Reading the mutations in an antibody Fv against a DUF6984 protein

The target, a DUF6984 domain-containing protein from Hymenobacteraceae: MTKRPIKEQELNLVKHLLQLTSKLNFDLTKFTTVIELEDGGMGSIRFINNKPARVYGTDLVQVEYIDEDKVPVLITVTIGNHQELFELEFWKVDFGKLLRNPNPSEITIKN

The starting Fv: VH: QVQLVQSGAELKKPGASVKLSCKASGYTFTLYHISWVKQATGQGLEWIGEIHPEDGERYYNEKFKGRATLTADKSTSTAYMELRSLRSEDSAVYFCARSFMKYALDIWGTGTTVTVSS VL: DIQMTQSPSSLSASVGDRVTITCKASDHHIAPAAWYQQKPGQAPRLLISGTSYLMTGVPSRFSGSGTGKDYTLTISSLQPEDFATYYCQQVTPRSATFGGGTKVEIK

In silico complex, binder last:
Amino acid sequence: MTKRPIKEQELNLVKHLLQLTSKLNFDLTKFTTVIELEDGGMGSIRFINNKPARVYGTDLVQVEYIDEDKVPVLITVTIGNHQELFELEFWKVDFGKLLRNPNPSEITIKN
Amino acid sequence: QVQLVQSGAELKKPGASVKLSCKASGYTFTLYHISWVKQATGQGLEWIGEIHPEDGERYYNEKFKGRATLTADKSTSTAYMELRSLRSEDSAVYFCARSFMKYALDIWGTGTTVTVSS
Amino acid sequence: DIQMTQSPSSLSASVGDRVTITCKASDHHIAPAAWYQQKPGQAPRLLISGTSYLMTGVPSRFSGSGTGKDYTLTISSLQPEDFATYYCQQVTPRSATFGGGTKVEIK
């Protein structure tokens, strides 16, 4: 998988989601390299670091976005087994491709 | 067409092991997770665990941790579940199912019946 | 432990009846639910994803909803092909948990 810099839209979304929880402070200048996950075009990314044997740990925050075709997309920031930012996940509930990347203003808080 | 084809029925004695297979076709195998689900006769569905074939990342239901081992072979698009130290309560139909990570299971295999008897 | 308490465990109904099945999550963590239909000798079939989204090919008489920890599957007018066992599933951060199932039988 090919490493790349995080996109500005991705970083802005992560910042927005982290502010909703307020429980953890991350130095986002340290989470600038990502890989794209092969998720069928949903747009999920994994934050890259040098820690060994990284695996999913837990969900930190989850929100909803309604895509252009009116299908809900769950957006989740996850934490790895070393308590570090792990992934920004997009799950479109019909398993379809994400048609448009959300801006923070397009996010609805799940009740 | 998207399919998950499972191996045939297994008859085992207590204490033995079984390794079940789940061959995927019609989609990119490494794109999705494979979950395994147990259903004993007349009972409900019980999630065993899941594997992401691309990197081998695995998660287990605590009830099965230590006895179940999930593996995947990318070259053959096949997922496997090994269950060790079989007991009579392990007699069940075992399904594999396609999922995106920990979310809903959209395509299911046909199931493999495992019977454990002395 | 996260549990899904599904009720009723069984019900008898006639063709044309409105059927309601409920699941209640035990965990304070709120997550989307999925609903599955299973007929004897078959694998489960995903009906509803993300609490309320109907999967392609599922008849519009099926609907799902959720408020707080409570999730509902409704069949607005039961048809002969709907006699089956139904399962809810909560999607959680670390596991998938199924409800105990609801067997819908012909009256």

The site combines strands carrying target D59, Q62, E87, E89 and W91 with loops carrying E38, D39, M42, Y56 and F95, so it mixes acidic and hydrophobic surface. Antibody numbering is sequential along each chain. All structures and effects here are computed, not measured. Each step is compared with the best design so far, which I call the reference.

Step 1 is light-chain R94I, and predicted affinity worsens. This CDR-L3 arginine hydrogen-bonds to the backbone of target G57, which an isoleucine side chain cannot do. The mutant has no reliable pose, so blaming that bond is only an inference. The starting design stays the reference.

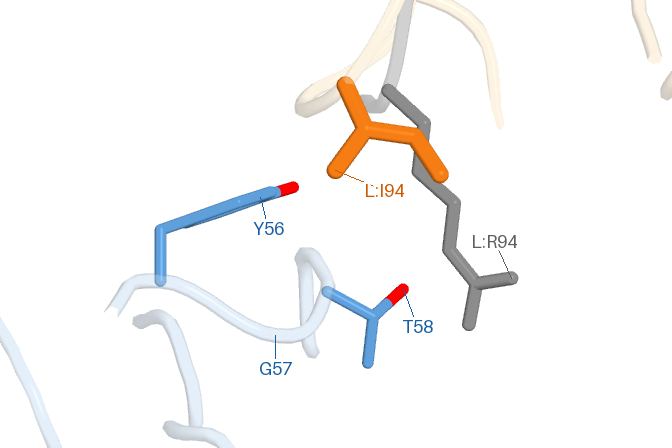
Light-chain R94I near target Y56, G57 and T58, with the old side chain gray, the new one orange and target residues blue. Each close-up shows one of several predicted models, with close polar atoms joined by dashes; a bond that most other predictions lack is treated as absent in the text.

With heavy-chain F100Y in place, the Fv is expected to bind better. The CDR-H3 phenylalanine already lies against target D39, M42, W91 and F95. Tyrosine keeps that packing and adds hydrogen bonds to target D39, S44 and the F90 backbone. The hydroxyl probably helps by satisfying polar groups beside a hydrophobic patch. This becomes the reference.

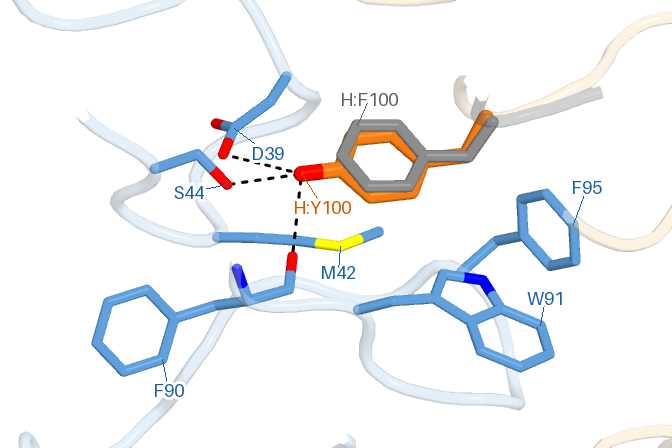
Heavy-chain F100Y among target D39, M42, S44, F90, W91 and F95.

Heavy-chain D106N together with light-chain V91G greatly strengthens predicted binding. Heavy-chain 106 rests on target F95 either way, and light-chain 91 makes no lasting target contact. Elsewhere, heavy-chain Y100 trades its bond to target D39 for packing on E89, and light-chain I30 reaches target D59. These shifts don't readily explain so large a gain. Both mutations carry forward.

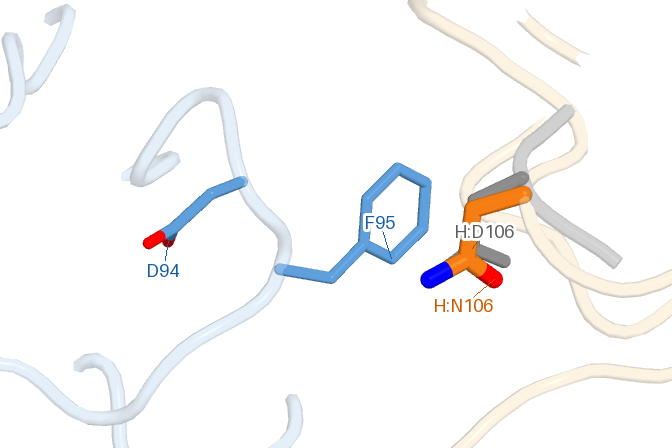
Heavy-chain D106N beside target D94 and F95.

Next come heavy-chain N106M and light-chain Y53M, and modelled affinity drops sharply. Previously the asparagine touches target F95, while the CDR-L2 tyrosine covers target V71, P72, V93 and D94. A flexible methionine may replace that broad ring poorly, but no dependable pose emerges and either mutation could be responsible. Neither is kept.

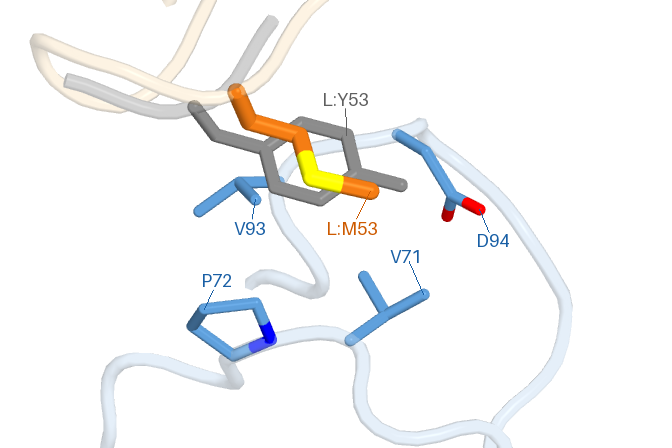
Light-chain Y53M near target V71, P72, V93 and D94.

With heavy-chain L31D and light-chain P93G, the prediction is for tighter binding. In CDR-H1, leucine contacts target E38 and G40, whereas aspartate keeps the G40 packing but puts a negative charge near E38. In CDR-L3, glycine only grazes target Y56, which proline packed against. Neither looks helpful locally, though heavy-chain E57 regains a salt bridge to target R46 and heavy-chain Y100 settles against target D39 and M42. The benefit may be indirect, and the pair joins the reference.

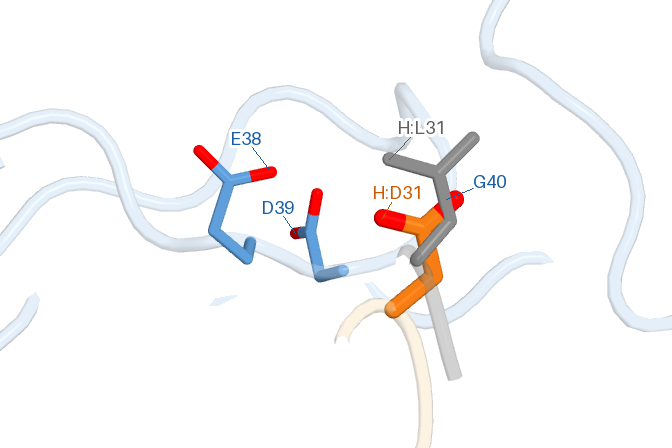
Heavy-chain L31D beside target E38, D39 and G40.

Heavy-chain Y32F, E54A and M101K plus light-chain A31G strengthen computed binding. Heavy-chain K101 forms salt bridges with target E87 and E89, where methionine only packed on E89. Heavy-chain A54 still touches target E38, without bringing an acid to it. Heavy-chain F32 gives up a hydrogen bond to the target F95 backbone but packs on both G40 and F95, and light-chain G31 brushes target Q62 and K110. Better charge matching is a reasonable explanation, although no mutation is isolated. All four carry forward.

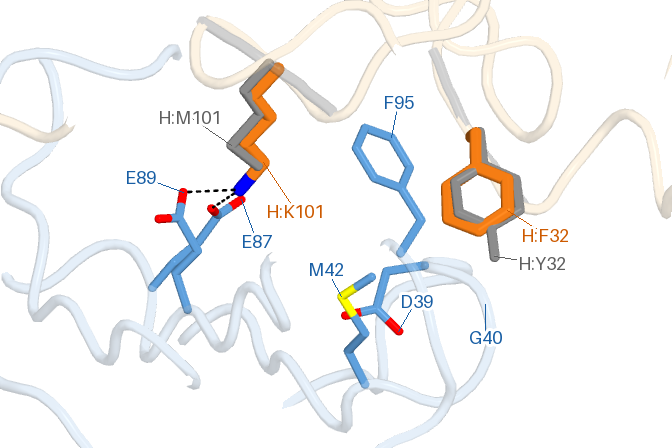
Heavy-chain Y32F and M101K with target D39, G40, M42, E87, E89 and F95.

Step 7 is heavy-chain N106V, and predicted affinity holds about level. Valine leans on target F95 just as asparagine does, so extra hydrophobicity seems to buy nothing here. Hydrogen bonds from heavy-chain D31 to target G40 and heavy-chain Y100 to target D39 disappear at no evident net cost. The reference keeps asparagine.

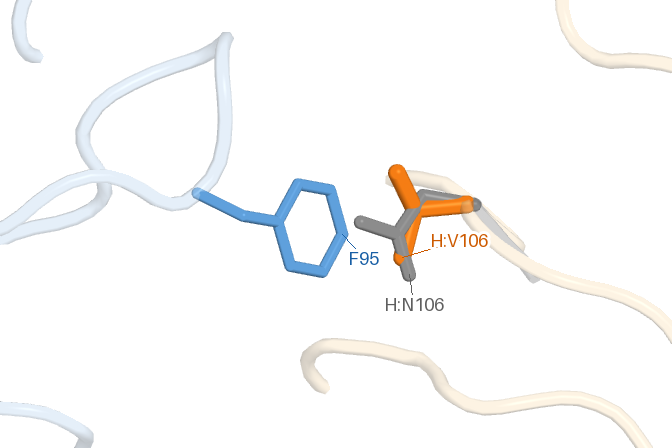
Heavy-chain N106V next to target F95.

With heavy-chain N106D, the Fv should bind about the same, going by the prediction. Restoring the original aspartate preserves the contact with target F95. That suggests light-chain V91G drove the gain in step 3, perhaps by giving nearby loops room, though the background has changed since. The reference is unchanged.

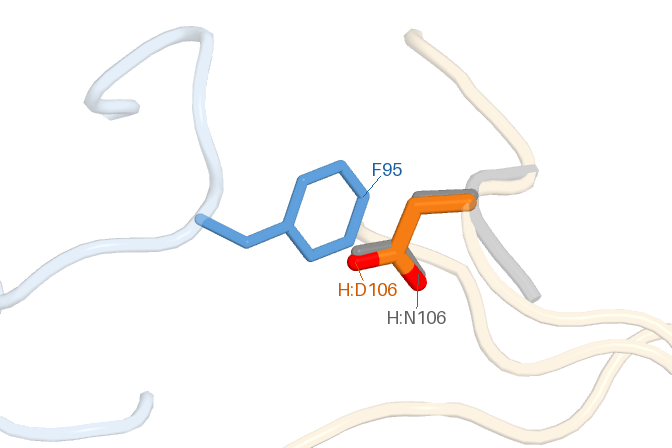
Heavy-chain N106D next to target F95.

Heavy-chain D31Y, Y59K and S99R with light-chain S49R severely weaken modelled binding. In the reference, heavy-chain D31 contacts target G40, heavy-chain Y59 packs on target V55 and Y56, and heavy-chain S99 skims target F95. Light-chain S49, a framework residue, hydrogen-bonds to the target V93 backbone. Arginines might crowd the spaces those serines occupy, but without a trustworthy pose the cause stays open. The set is dropped.

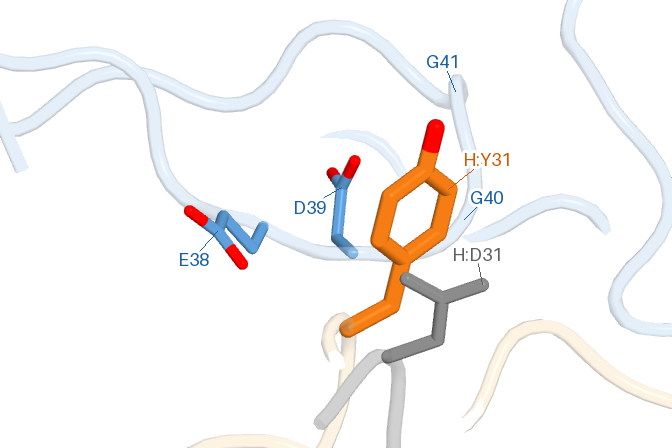
Heavy-chain D31Y near target E38, D39, G40 and G41.

Step 10 is light-chain P32V, and expected affinity is roughly maintained. This CDR-L1 proline touches target L74 and W91. Valine retains only L74, while the light-chain G31 backbone gains a hydrogen bond to target K110, which may compensate. Proline stays.

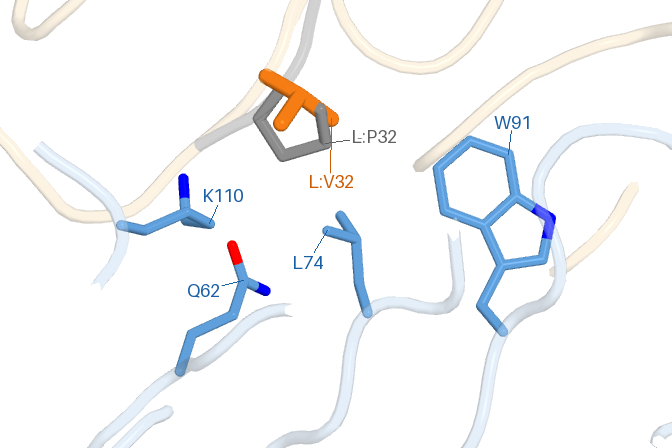
Light-chain P32V with target Q62, L74, W91 and K110.

With heavy-chain F32Y and Y103T and light-chain G31F and S49T, the Fv is predicted to bind much worse. Heavy-chain Y103 hydrogen-bonds to target Q62 and E89 and packs on W91, and the shorter threonine keeps only the W91 contact. The others look milder: heavy-chain Y32 recovers its bond to the target F95 backbone, light-chain F31 meets target D59, and light-chain T49 still bonds to target V93. I suspect the lost tyrosine most, though the step cannot prove it. Nothing carries forward.

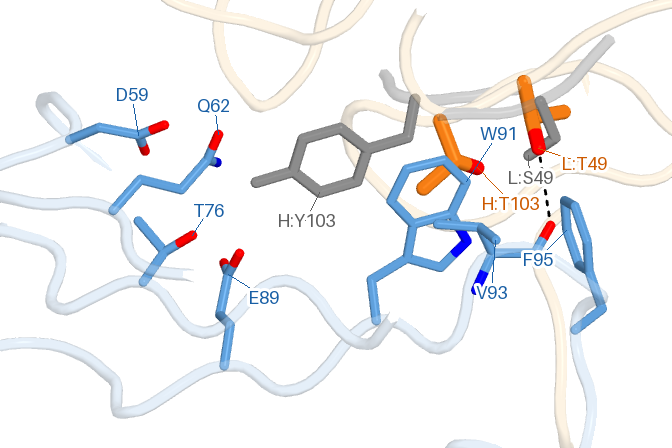
Heavy-chain Y103T and light-chain S49T with target D59, Q62, T76, E89, W91, V93 and F95.

Heavy-chain F32L, Y100F, Y103D and A104V weaken predicted binding substantially. Heavy-chain F100 lacks the tyrosine's bonds to target D39, S44 and F90. Heavy-chain D103 loses the bonds to target Q62 and E89 and sets like charge beside E89. Heavy-chain L32 no longer covers target G40, while heavy-chain V104 packs on target W91 and F95 as alanine did. Lost hydrogen bonds and repulsion probably add up, and the reference stands.

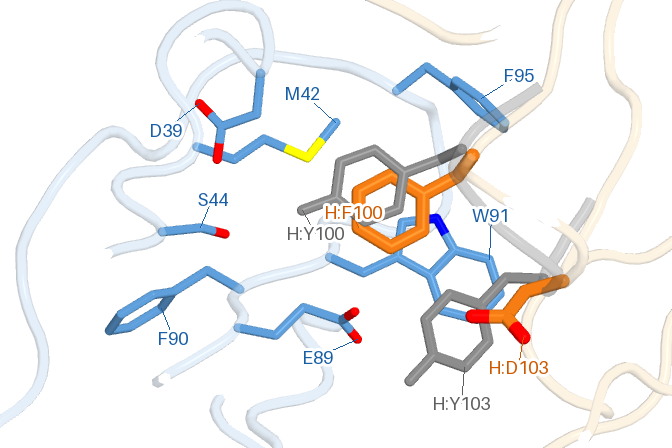
Heavy-chain Y100F and Y103D among target D39, M42, S44, E89, F90, W91 and F95.

Step 13 combines heavy-chain F32Y, H52D, A54Y and K102R, and computed affinity falls. In CDR-H2, histidine hydrogen-bonds to the target E38 backbone, but aspartate makes no persistent contact, perhaps disfavored by the acidic loop. Heavy-chain Y54 extends to target M1, and heavy-chain Y32 again bonds to target F95. Heavy-chain R102 keeps the salt bridge to target D59 and exchanges a Y56 hydrogen bond for a bridge to E89. Heavy-chain T30 also loses its bond to target E38, so a looser grip on that loop may matter. None is kept.

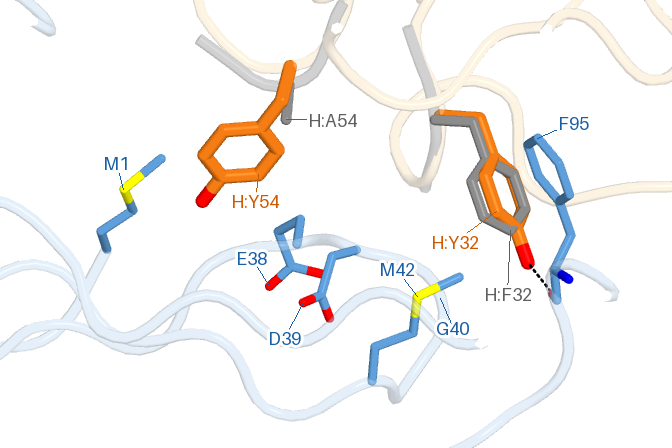
Heavy-chain F32Y and A54Y with target M1, E38, D39, G40, M42 and F95.

With heavy-chain F32Y, H52R, K101R and N106D, modelled binding is about the same. Heavy-chain R101 preserves the bridges to target E87 and E89, and heavy-chain R52 leaves target E38 for L37, although both approach the positive target R46. Heavy-chain Y32 and D106 stay on target F95. Heavy-chain Y59 loses target Y56, while light-chain R94 gains a bridge to target E87. Gains and losses may cancel, and the histidine's E38 contact appears replaceable. The reference stays.

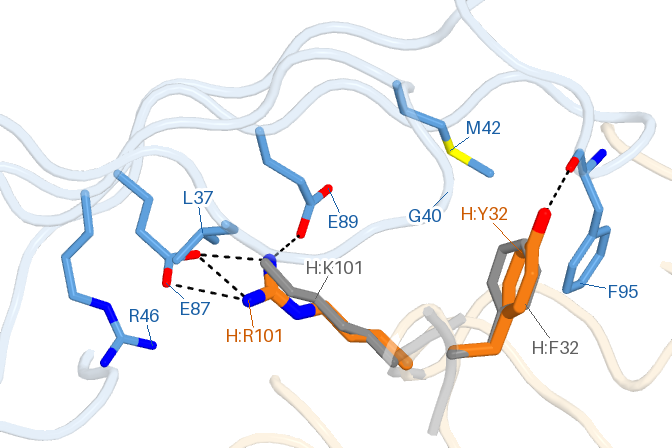
Heavy-chain K101R and F32Y with target L37, G40, M42, R46, E87, E89 and F95.

Heavy-chain F32T, Y100I and Y103F with light-chain Y53F greatly weaken expected binding. Heavy-chain I100 and F103 still pack on target W91 but lose the tyrosines' hydrogen bonds, and heavy-chain T32 falls away from target G40 and F95. Light-chain F53 keeps the contacts its tyrosine had. Hydrophobic packing alone seems insufficient in CDR-H3, though the blame cannot be divided. These mutations are discarded.

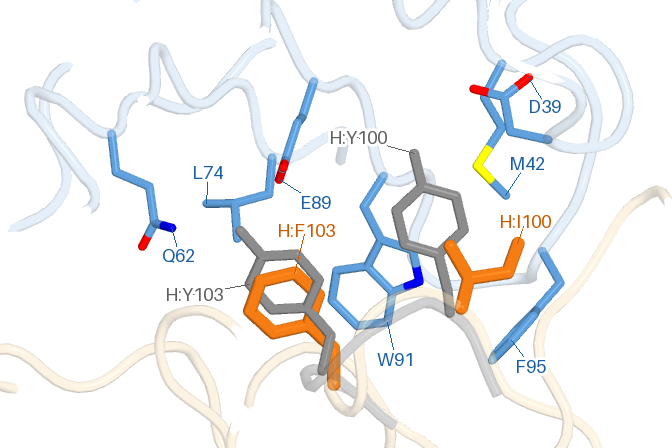
Heavy-chain Y100I and Y103F among target D39, M42, Q62, L74, E89, W91 and F95.

The best design is the one from step 6, predicted to bind far better than the start and with a confidently modelled interface. It carries heavy-chain L31D, Y32F, E54A, F100Y, M101K and D106N, and light-chain A31G, V91G and P93G.

Its sequence: VH: QVQLVQSGAELKKPGASVKLSCKASGYTFTDFHISWVKQATGQGLEWIGEIHPADGERYYNEKFKGRATLTADKSTSTAYMELRSLRSEDSAVYFCARSYKKYALNIWGTGTTVTVSS VL: DIQMTQSPSSLSASVGDRVTITCKASDHHIGPAAWYQQKPGQAPRLLISGTSYLMTGVPSRFSGSGTGKDYTLTISSLQPEDFATYYCQQGTGRSATFGGGTKVEIK

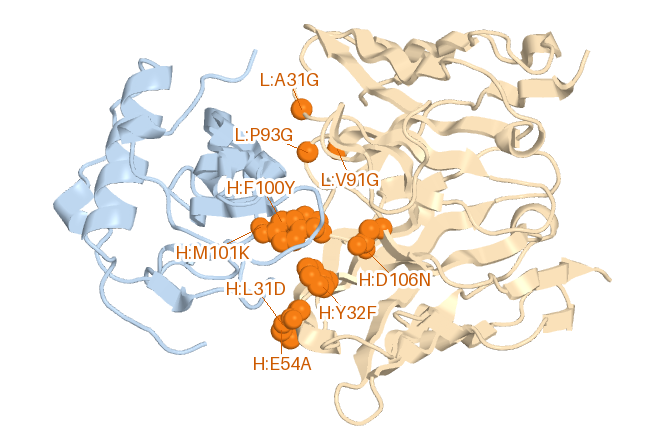
The whole final complex, with the target pale blue, the Fv pale orange and side chains that differ from the start as orange spheres.

The predictions favor a CDR-H3 that covers target W91 and F95 while bonding to the polar groups around them. That means tyrosine at heavy-chain 100 and, on evidence from combined mutations only, at 103. They also favor positive side chains at heavy-chain 101 and 102, facing target E87, E89 and D59. Around that core, the better models have aromatic rings at heavy-chain 32 and light-chain 53, small residues at light-chain 49 and 91, and arginine at light-chain 94. Heavy-chain 106 accepts asparagine, aspartate or valine, and light-chain 32 accepts proline or valine. The predictions argue against stripping the CDR-H3 hydroxyls, placing an acid beside target E89 or swapping light-chain R94 for isoleucine, and they suggest caution with long side chains where serines sit against target V93 and F95.